The target was a bacterial peptidyl-prolyl cis-trans isomerase.

Target sequence: MIVQITGKVTYPITLDPTVWIFDDRKLTFSEIFEDGITSEEEREIDELREQAERFNRAMYQQKVTPPVNKSVNRYEKERAVKGTFLMPLLPFLHTSDIHDEAKTAILETSEGEKSVTAEEIRDAYALFAEKGKPLKDDGPIHLYMGDGSNKDEPITGIKKIRFE

Starting nanobody sequence: QVQLVETGGGLVQPGGSLRLSCTASGFTFELYYMNWVRQAPGKGLEWLSRISGGRHVKKYADSVKGRFTISRDNAKNTLYLQMNSLQPDDTAVYFCARDATPGGSYSFRFDSWGQGTQVTVSS

Predicted starting complex, target first:
């Protein structure tokens, strides 16, 4: 199942949500919409603090800024494979290069067309998996706005996003 | 290449406010989650807040929730932290940090950091 990005874009692209389960950019529903930090995020912050204590001693002695935090083995963390996952749309929209005059995104769904602004969709998230599995009905994605405005009633059945 | 520069630190009395800025260059700023992290004297790094590239997904550590507000201006490649109701234990060097994964990140891996700006809260 695929989603097409078309319309007033330089590079029309086709999205394949079936491969997103292996994409490091995926987020859980709670990582986006719940207040506070998840238990997983809390563990990662604790690891950052542990690493920083060694850094702090070196910085204090040498009067230097902290080093780039790129050598740290992040968390090699498997979130529950049975979770609900969303993909941020922004990297794909950036790749397609939406024209400045495009102000509206038309969502072509199984139940007709719906529209959102081009600004709103840049902070939108595509739910693509429930309990670790692809959506079978009303897929291939369910679209959630990042501000949570449609959290209780996402836009479903989306097959094409067309910029006008 | 990637560069992050914090400004806006200084000396402030308890209960006061400051606004920190972080100017970014060398990358497509709007694609990245951005973070504020601080380090108090003799302490480890404490993550404070993050904001999505689209500006609407924001999270805060419990220690600053309600007092600090993260924001960004993608046209100016600038990240902000509005800090209100400052207390002496907010004294620290404040860093902005770029998340390692464009588009959003669930891991707190920061691959680029600024030099930091000192905030001192004292009578």
């Amino acid at each position: 199942m695929i989603v097409q990005i078309t319309g007033k874009v330089t590079y029309p692209i086709t999205l394949d949500p079936t491969v997103w389960i292996f994409d490091d950019r995926k987020l859980t529903f709670s990582e986006i919409f719940e207040d506070g930090i998840t238990s997983e995020e809390e563990r990662e912050i604790d690891e950052l603090r542990e690493q920083a204590e060694r850094f702090n001693r070196a910085m204090y002695q040498q009067k230097v800024t902290p080093p780039v935090n790129k050598s740290v083995n992040r968390y090699e963390k498997e979130r529950a494979v049975k979770g609900t996952f969303l993909m941020p749309l922004l990297p794909f929209l950036h790749t397609s290069d939406i024209h400045d005059e495009a102000k509206t995104a038309i969502l072509e769904t199984s139940e007709g067309e719906k529209s959102v602004t081009a600004e709103e969709i840049r902070d939108a998230y595509a739910l693509f998996a429930e309990k670790g599995k692809p959506l079978k009905d009303d897929g291939p994605i369910h679209l959630y706005m990042g501000d949570g405005s449609n959290k209780d009633e996402p836009i479903t059945g989306i097959k094409k996003i067309r910029f006008e | 290449q990637v560069q992050l520069v914090e400004t806006g630190g200084g000396l402030v009395q308890p209960g006061g406010s400051l606004r920190l800025s972080c100017t970014a260059s060398g990358f497509t700023f709007e694609l990245y989650y951005m973070n504020w992290v601080r380090q108090a004297p003799g302490k480890g790094l404490e993550w404070l807040s993050r904001i999505s590239g689209g500006r609407h997904v924001k999270k805060y550590a419990d220690s600053v929730k309600g007092r600090f507000t993260i924001s960004r201006d993608n046209a100016k490649n600038t990240l902000y932290l509005q800090m209100n109701s400052l207390q002496p234990d907010d004294t620290a060097v404040y860093f902005c940090a770029r998340d390692a994964t464009p588009g959003g990140s669930y891991s707190f891996r920061f691959d680029s950091w600024g030099q930091g700006t000192q905030v001192t809260v004292s009578s």

All structures and binding effects described here were predicted by computation, not measured.

The first step, T28R in CDR1, was predicted to hurt binding. The binder's threonine had only grazed target H94, whereas arginine rested against it. This closer contact did not explain the loss, and the starting design remained the baseline, the best design so far.

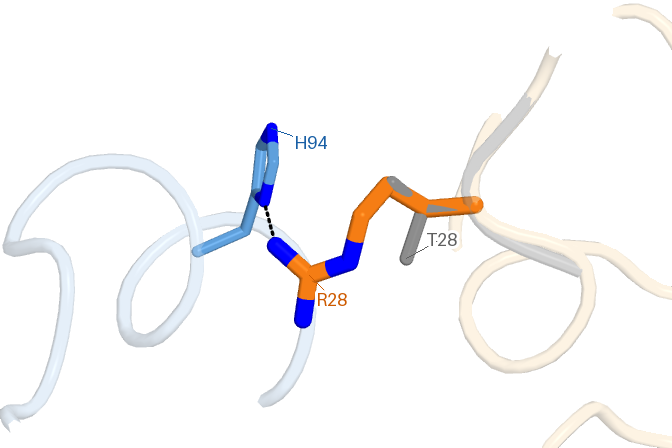
T28R near target H94, with the old binder laid onto the new pose (old side chain gray, new orange, target residues blue). Dashes in these pictures mark polar contacts in a single prediction; the text counts only contacts that most of the models share.

Against the baseline, the L31Y variant lost on predicted affinity. The CDR1 leucine had lain against target helix residues L90 and H94, and with tyrosine the binder could not be placed reliably. The larger, more polar ring may have fitted this surface poorly.

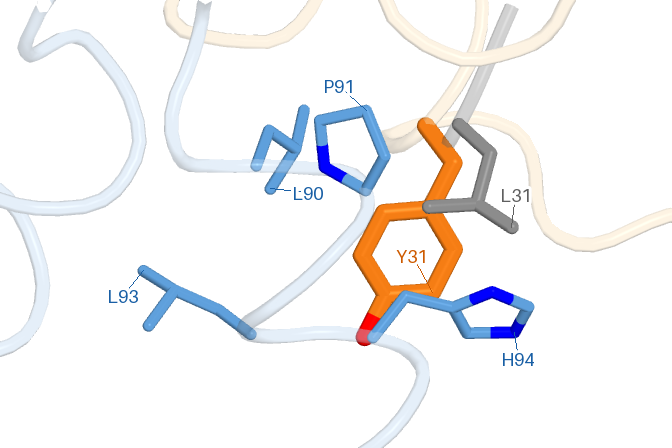
L31Y with target L90, P91, L93 and H94.

In terms of modelled binding, G54K in CDR2 was a large setback. The glycine had lightly touched target L90 and D123, and the lysine variant gave no dependable binding arrangement. The loop possibly lacked room for a long side chain or needed glycine's backbone freedom.

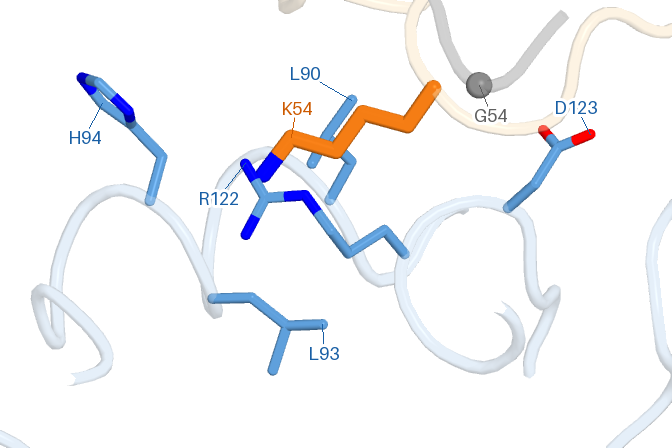
G54K laid onto the earlier pose, near target L90, R122 and D123.

In silico, T101H in CDR3 left affinity about the same and was not kept. Threonine had leaned on target R25, while histidine only brushed neighbouring D24. Binder K59 also lost its hydrogen bond to the target S30 backbone, and binder F108 its packing against target E44, at no evident net cost.

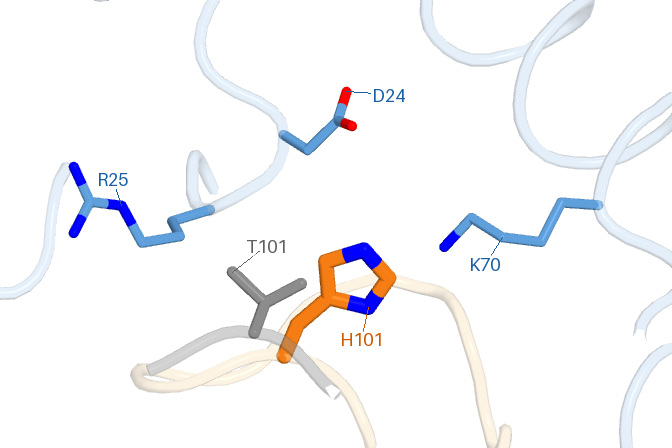
T101H with target D24, R25 and K70.

Giving the binder D111E produced no appreciable change in predicted binding. The CDR3 aspartate had scarcely reached target V68, and glutamate made no lasting contact, suggesting a peripheral position. The baseline retained aspartate.

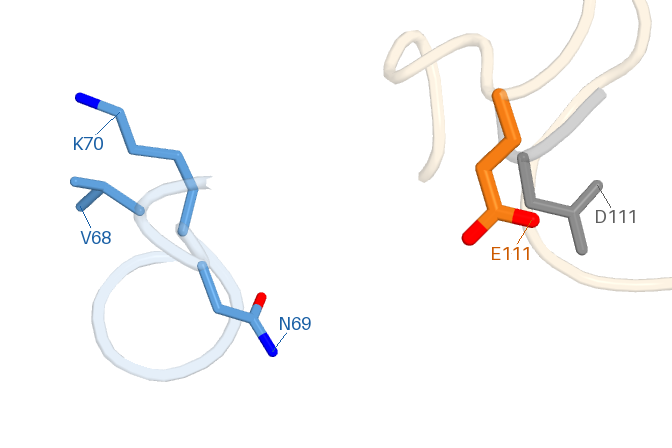
D111E with target V68, N69 and K70.

The F108H substitution in CDR3 was computed to be roughly neutral and was set aside. Phenylalanine had covered target helix residues E41, E44 and I45, whereas the more polar histidine merely skimmed target L48. The binder shifted, its framework L45 moving from target A52 to I45 and its W47 from target I45 to G36. This repacking may have offset the loss.

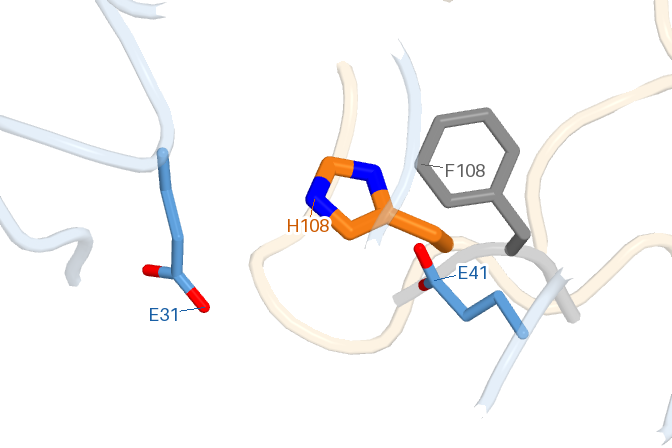
F108H near target E31 and E41, with the old binder laid onto the new pose.

Against the baseline, the S52Y variant won on predicted affinity and was carried forward. The CDR2 serine had hydrogen-bonded to target D123. Tyrosine instead settled against target L27 and I32 and bonded to the backbone of target E31. Covering these hydrophobic residues while retaining a polar partner plausibly outweighed losses elsewhere, including the salt bridge from binder K59 to target E41. Binder E30 and W113 also gained contact with target L90 and P66, respectively.

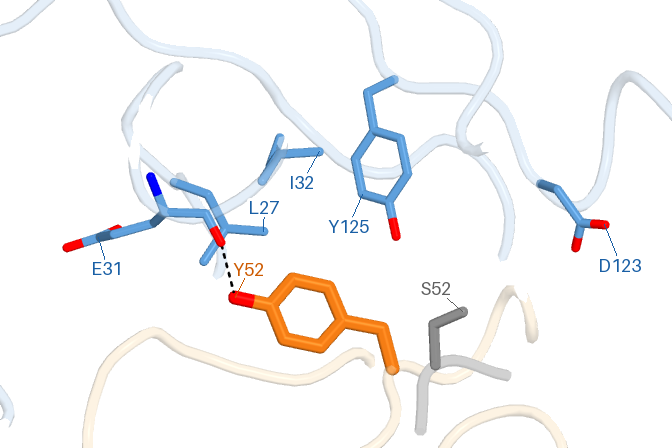
S52Y with target L27, E31, I32 and D123.

For predicted binding, L31N fell far behind the new baseline. Leucine had nestled against target L90, P91 and H94, and asparagine left the binder's placement uncertain. Because the two side chains are similar in size, lost hydrophobic character was the likely cause.

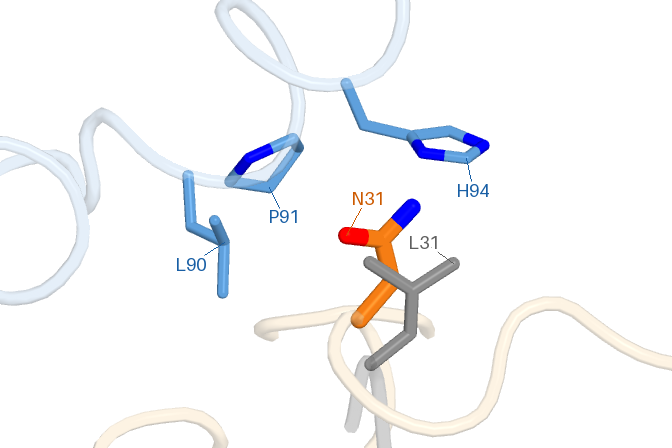
L31N with target L90, P91 and H94.

In silico, H56R in CDR2 lowered affinity. Histidine had hydrogen-bonded to target D123 and lain against target D147. Arginine formed a salt bridge with D123 but gave up D147, and binder F108 lost a backbone hydrogen bond to target E44. The compact ring apparently suited this acidic site better than a long, positively charged chain.

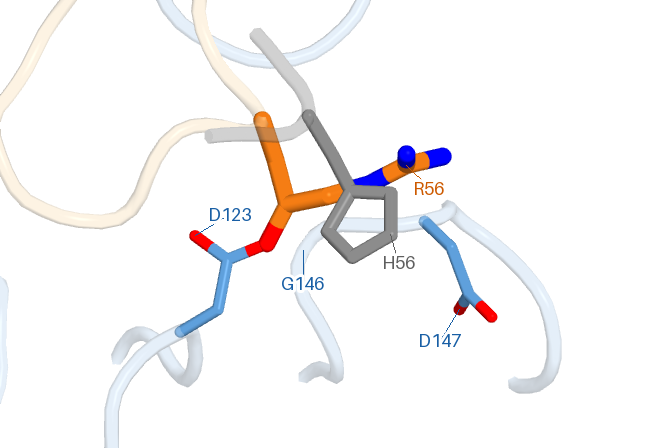
H56R with target D123, G146 and D147.

When the binder took on Y52G, the result was a large loss of predicted binding. Glycine preserved neither the packing against target L27 and I32 nor the bond to the target E31 backbone. Binder K59 regained its salt bridge with target E41 but lost its own bond to that backbone. The result supported a substantial contribution from tyrosine, although added loop flexibility may also have mattered.

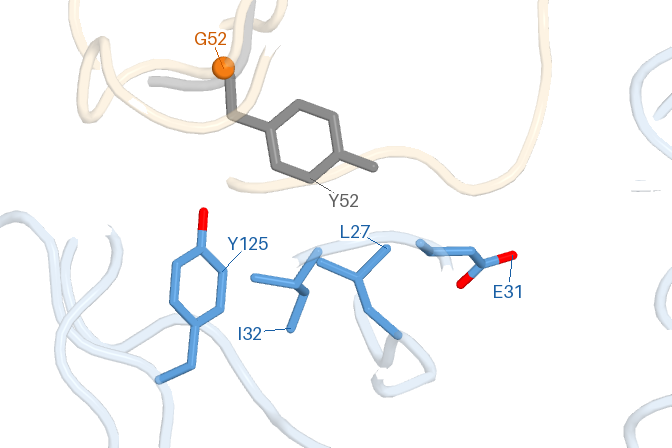
Y52G with target L27, E31, I32 and Y125.

The L31R substitution was predicted to hurt binding severely. In place of leucine's fit against target L90, P91 and H94, no trustworthy arrangement emerged. Together with the tyrosine and asparagine results, this suggested that the patch preferred a medium-sized, nonpolar side chain.

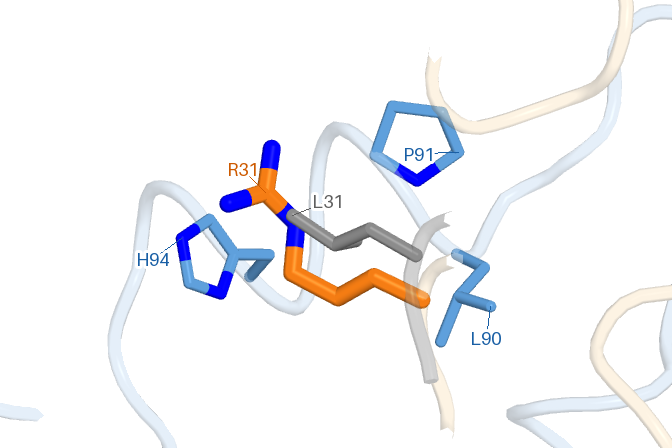
L31R with target L90, P91 and H94.

The R109H variant roughly tied with the baseline on computed affinity and was not adopted. The CDR3 arginine had rested on target N69. Histidine kept that contact, bonded to the N69 backbone and reached target V72, while binder L45 lost contact with target A52. The gains and the loss may have cancelled out.

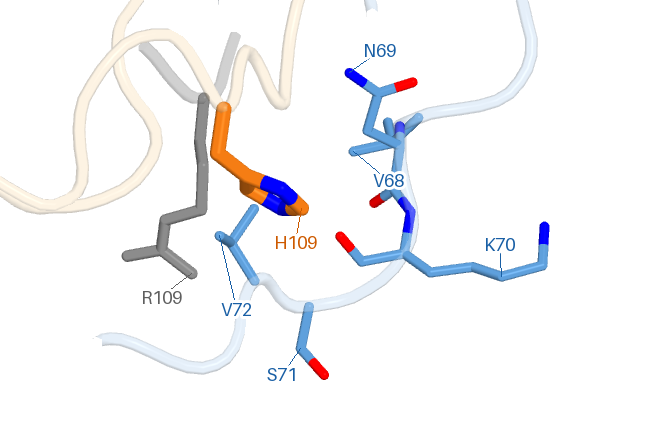
R109H with target V68 through V72.

In terms of expected binding, G103V in CDR3 was a move backward. Glycine had lightly touched target R25, P88 and P91, and valine only grazed target D24 and R25. Elsewhere, hydrogen bonds from binder K59 and F108 to target S30 and E44, respectively, disappeared. The branched side chain may have disturbed the loop without adding useful packing.

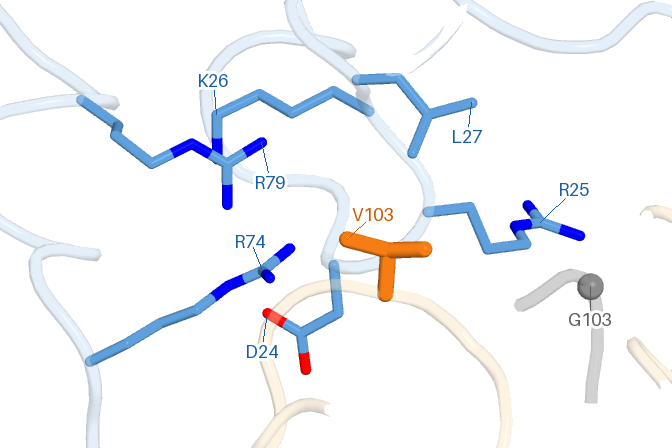
G103V near target D24 and R25, with the old binder laid onto the new pose.

In silico, G53I in CDR2 raised affinity, and it joined S52Y in the baseline. Glycine had hardly reached target L90, whereas isoleucine sat against target P88 and L90, and its backbone hydrogen-bonded to target Y125. The binder shifted, gaining a bond from its R55 backbone to target D123 while losing some contacts, including the bond from its Y52 to target E31. Filling an underused hydrophobic patch probably outweighed those losses.

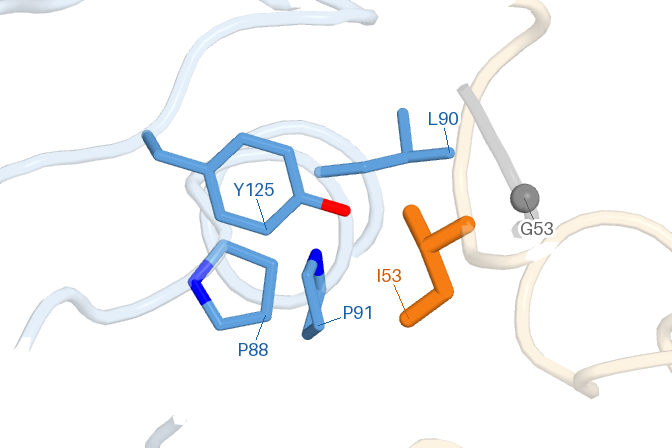
G53I with target P88, L90, P91 and Y125.

Introducing V57F into this binder resulted in weaker predicted binding. The CDR2 valine had contacted target I32 and Y125, and phenylalanine additionally reached target F33 and G146. However, binder R55 lost its backbone bond to target D123, and binder K59 exchanged its bonds to the target E31 and E34 backbones for a salt bridge with target E41. The extra bulk seemingly disrupted the surrounding hydrogen bonds.

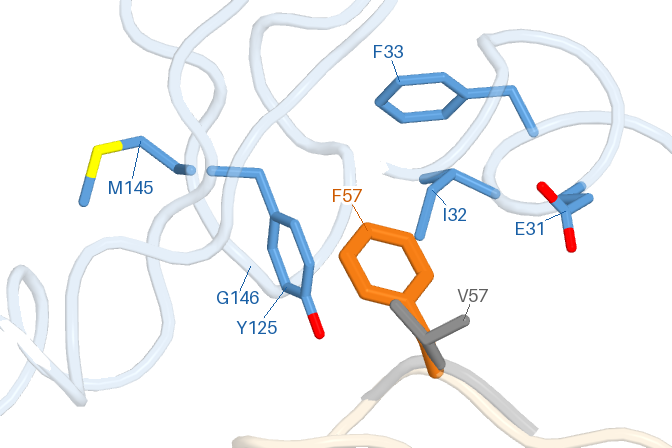
V57F with target I32, F33, Y125 and G146.

The R109Q substitution was about neutral for modelled binding and was not retained. In this baseline, arginine formed a salt bridge with target E47 and lay against target P67, while glutamine only brushed target K70. As with histidine, the result implied that arginine's contacts were dispensable.

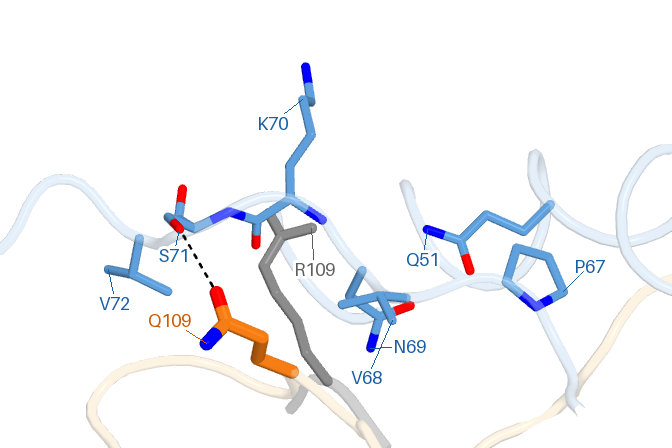
R109Q with target Q51 and P67 through V72.

The best design overall was S52Y/G53I, which had a confidently modelled interface and was predicted to bind far better than the starting nanobody.

Final sequence: QVQLVETGGGLVQPGGSLRLSCTASGFTFELYYMNWVRQAPGKGLEWLSRIYIGRHVKKYADSVKGRFTISRDNAKNTLYLQMNSLQPDDTAVYFCARDATPGGSYSFRFDSWGQGTQVTVSS

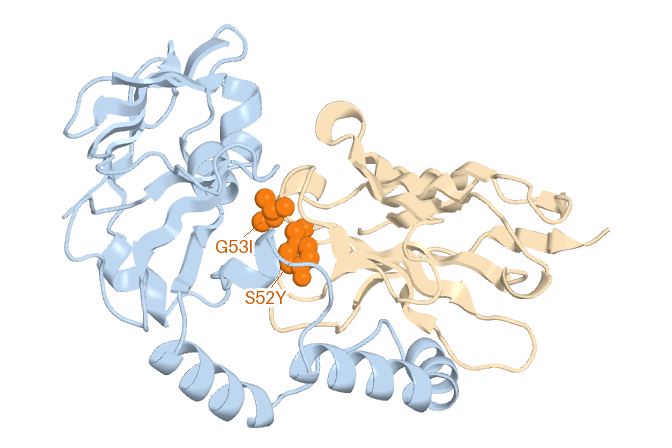
The final complex, with the target pale blue, the binder pale orange and the S52Y/G53I side chains as orange spheres.

The predictions favored a binder that covered the target's hydrophobic patches with CDR1 and CDR2. This meant leucine at 31 against target L90, P91 and H94, tyrosine at 52 against target L27, isoleucine at 53 against target P88 and L90, and a compact valine at 57 against target I32 and Y125. Polar contacts surrounded this core: binder E30 paired with target R122, binder R55 with target E119 and D123, binder H56 with target D123, and binder K59 with the target backbone at E31, E34 and G36. Binder L45, W47, F108 and F110 added nonpolar packing along the target's helical surface, although histidine was tolerated at 108.

The predictions disfavored polar or charged residues at binder position 31, removal of the ring at 52, arginine at 28 or 56, a bulky aromatic at 57, and the tested replacements of glycines 54 and 103. Substitutions at 101, 109 and 111 made little difference. Added hydrophobic contact was favored at 52 and 53, where small residues had left nearby target surface uncovered, but more contact alone did not ensure better predicted binding.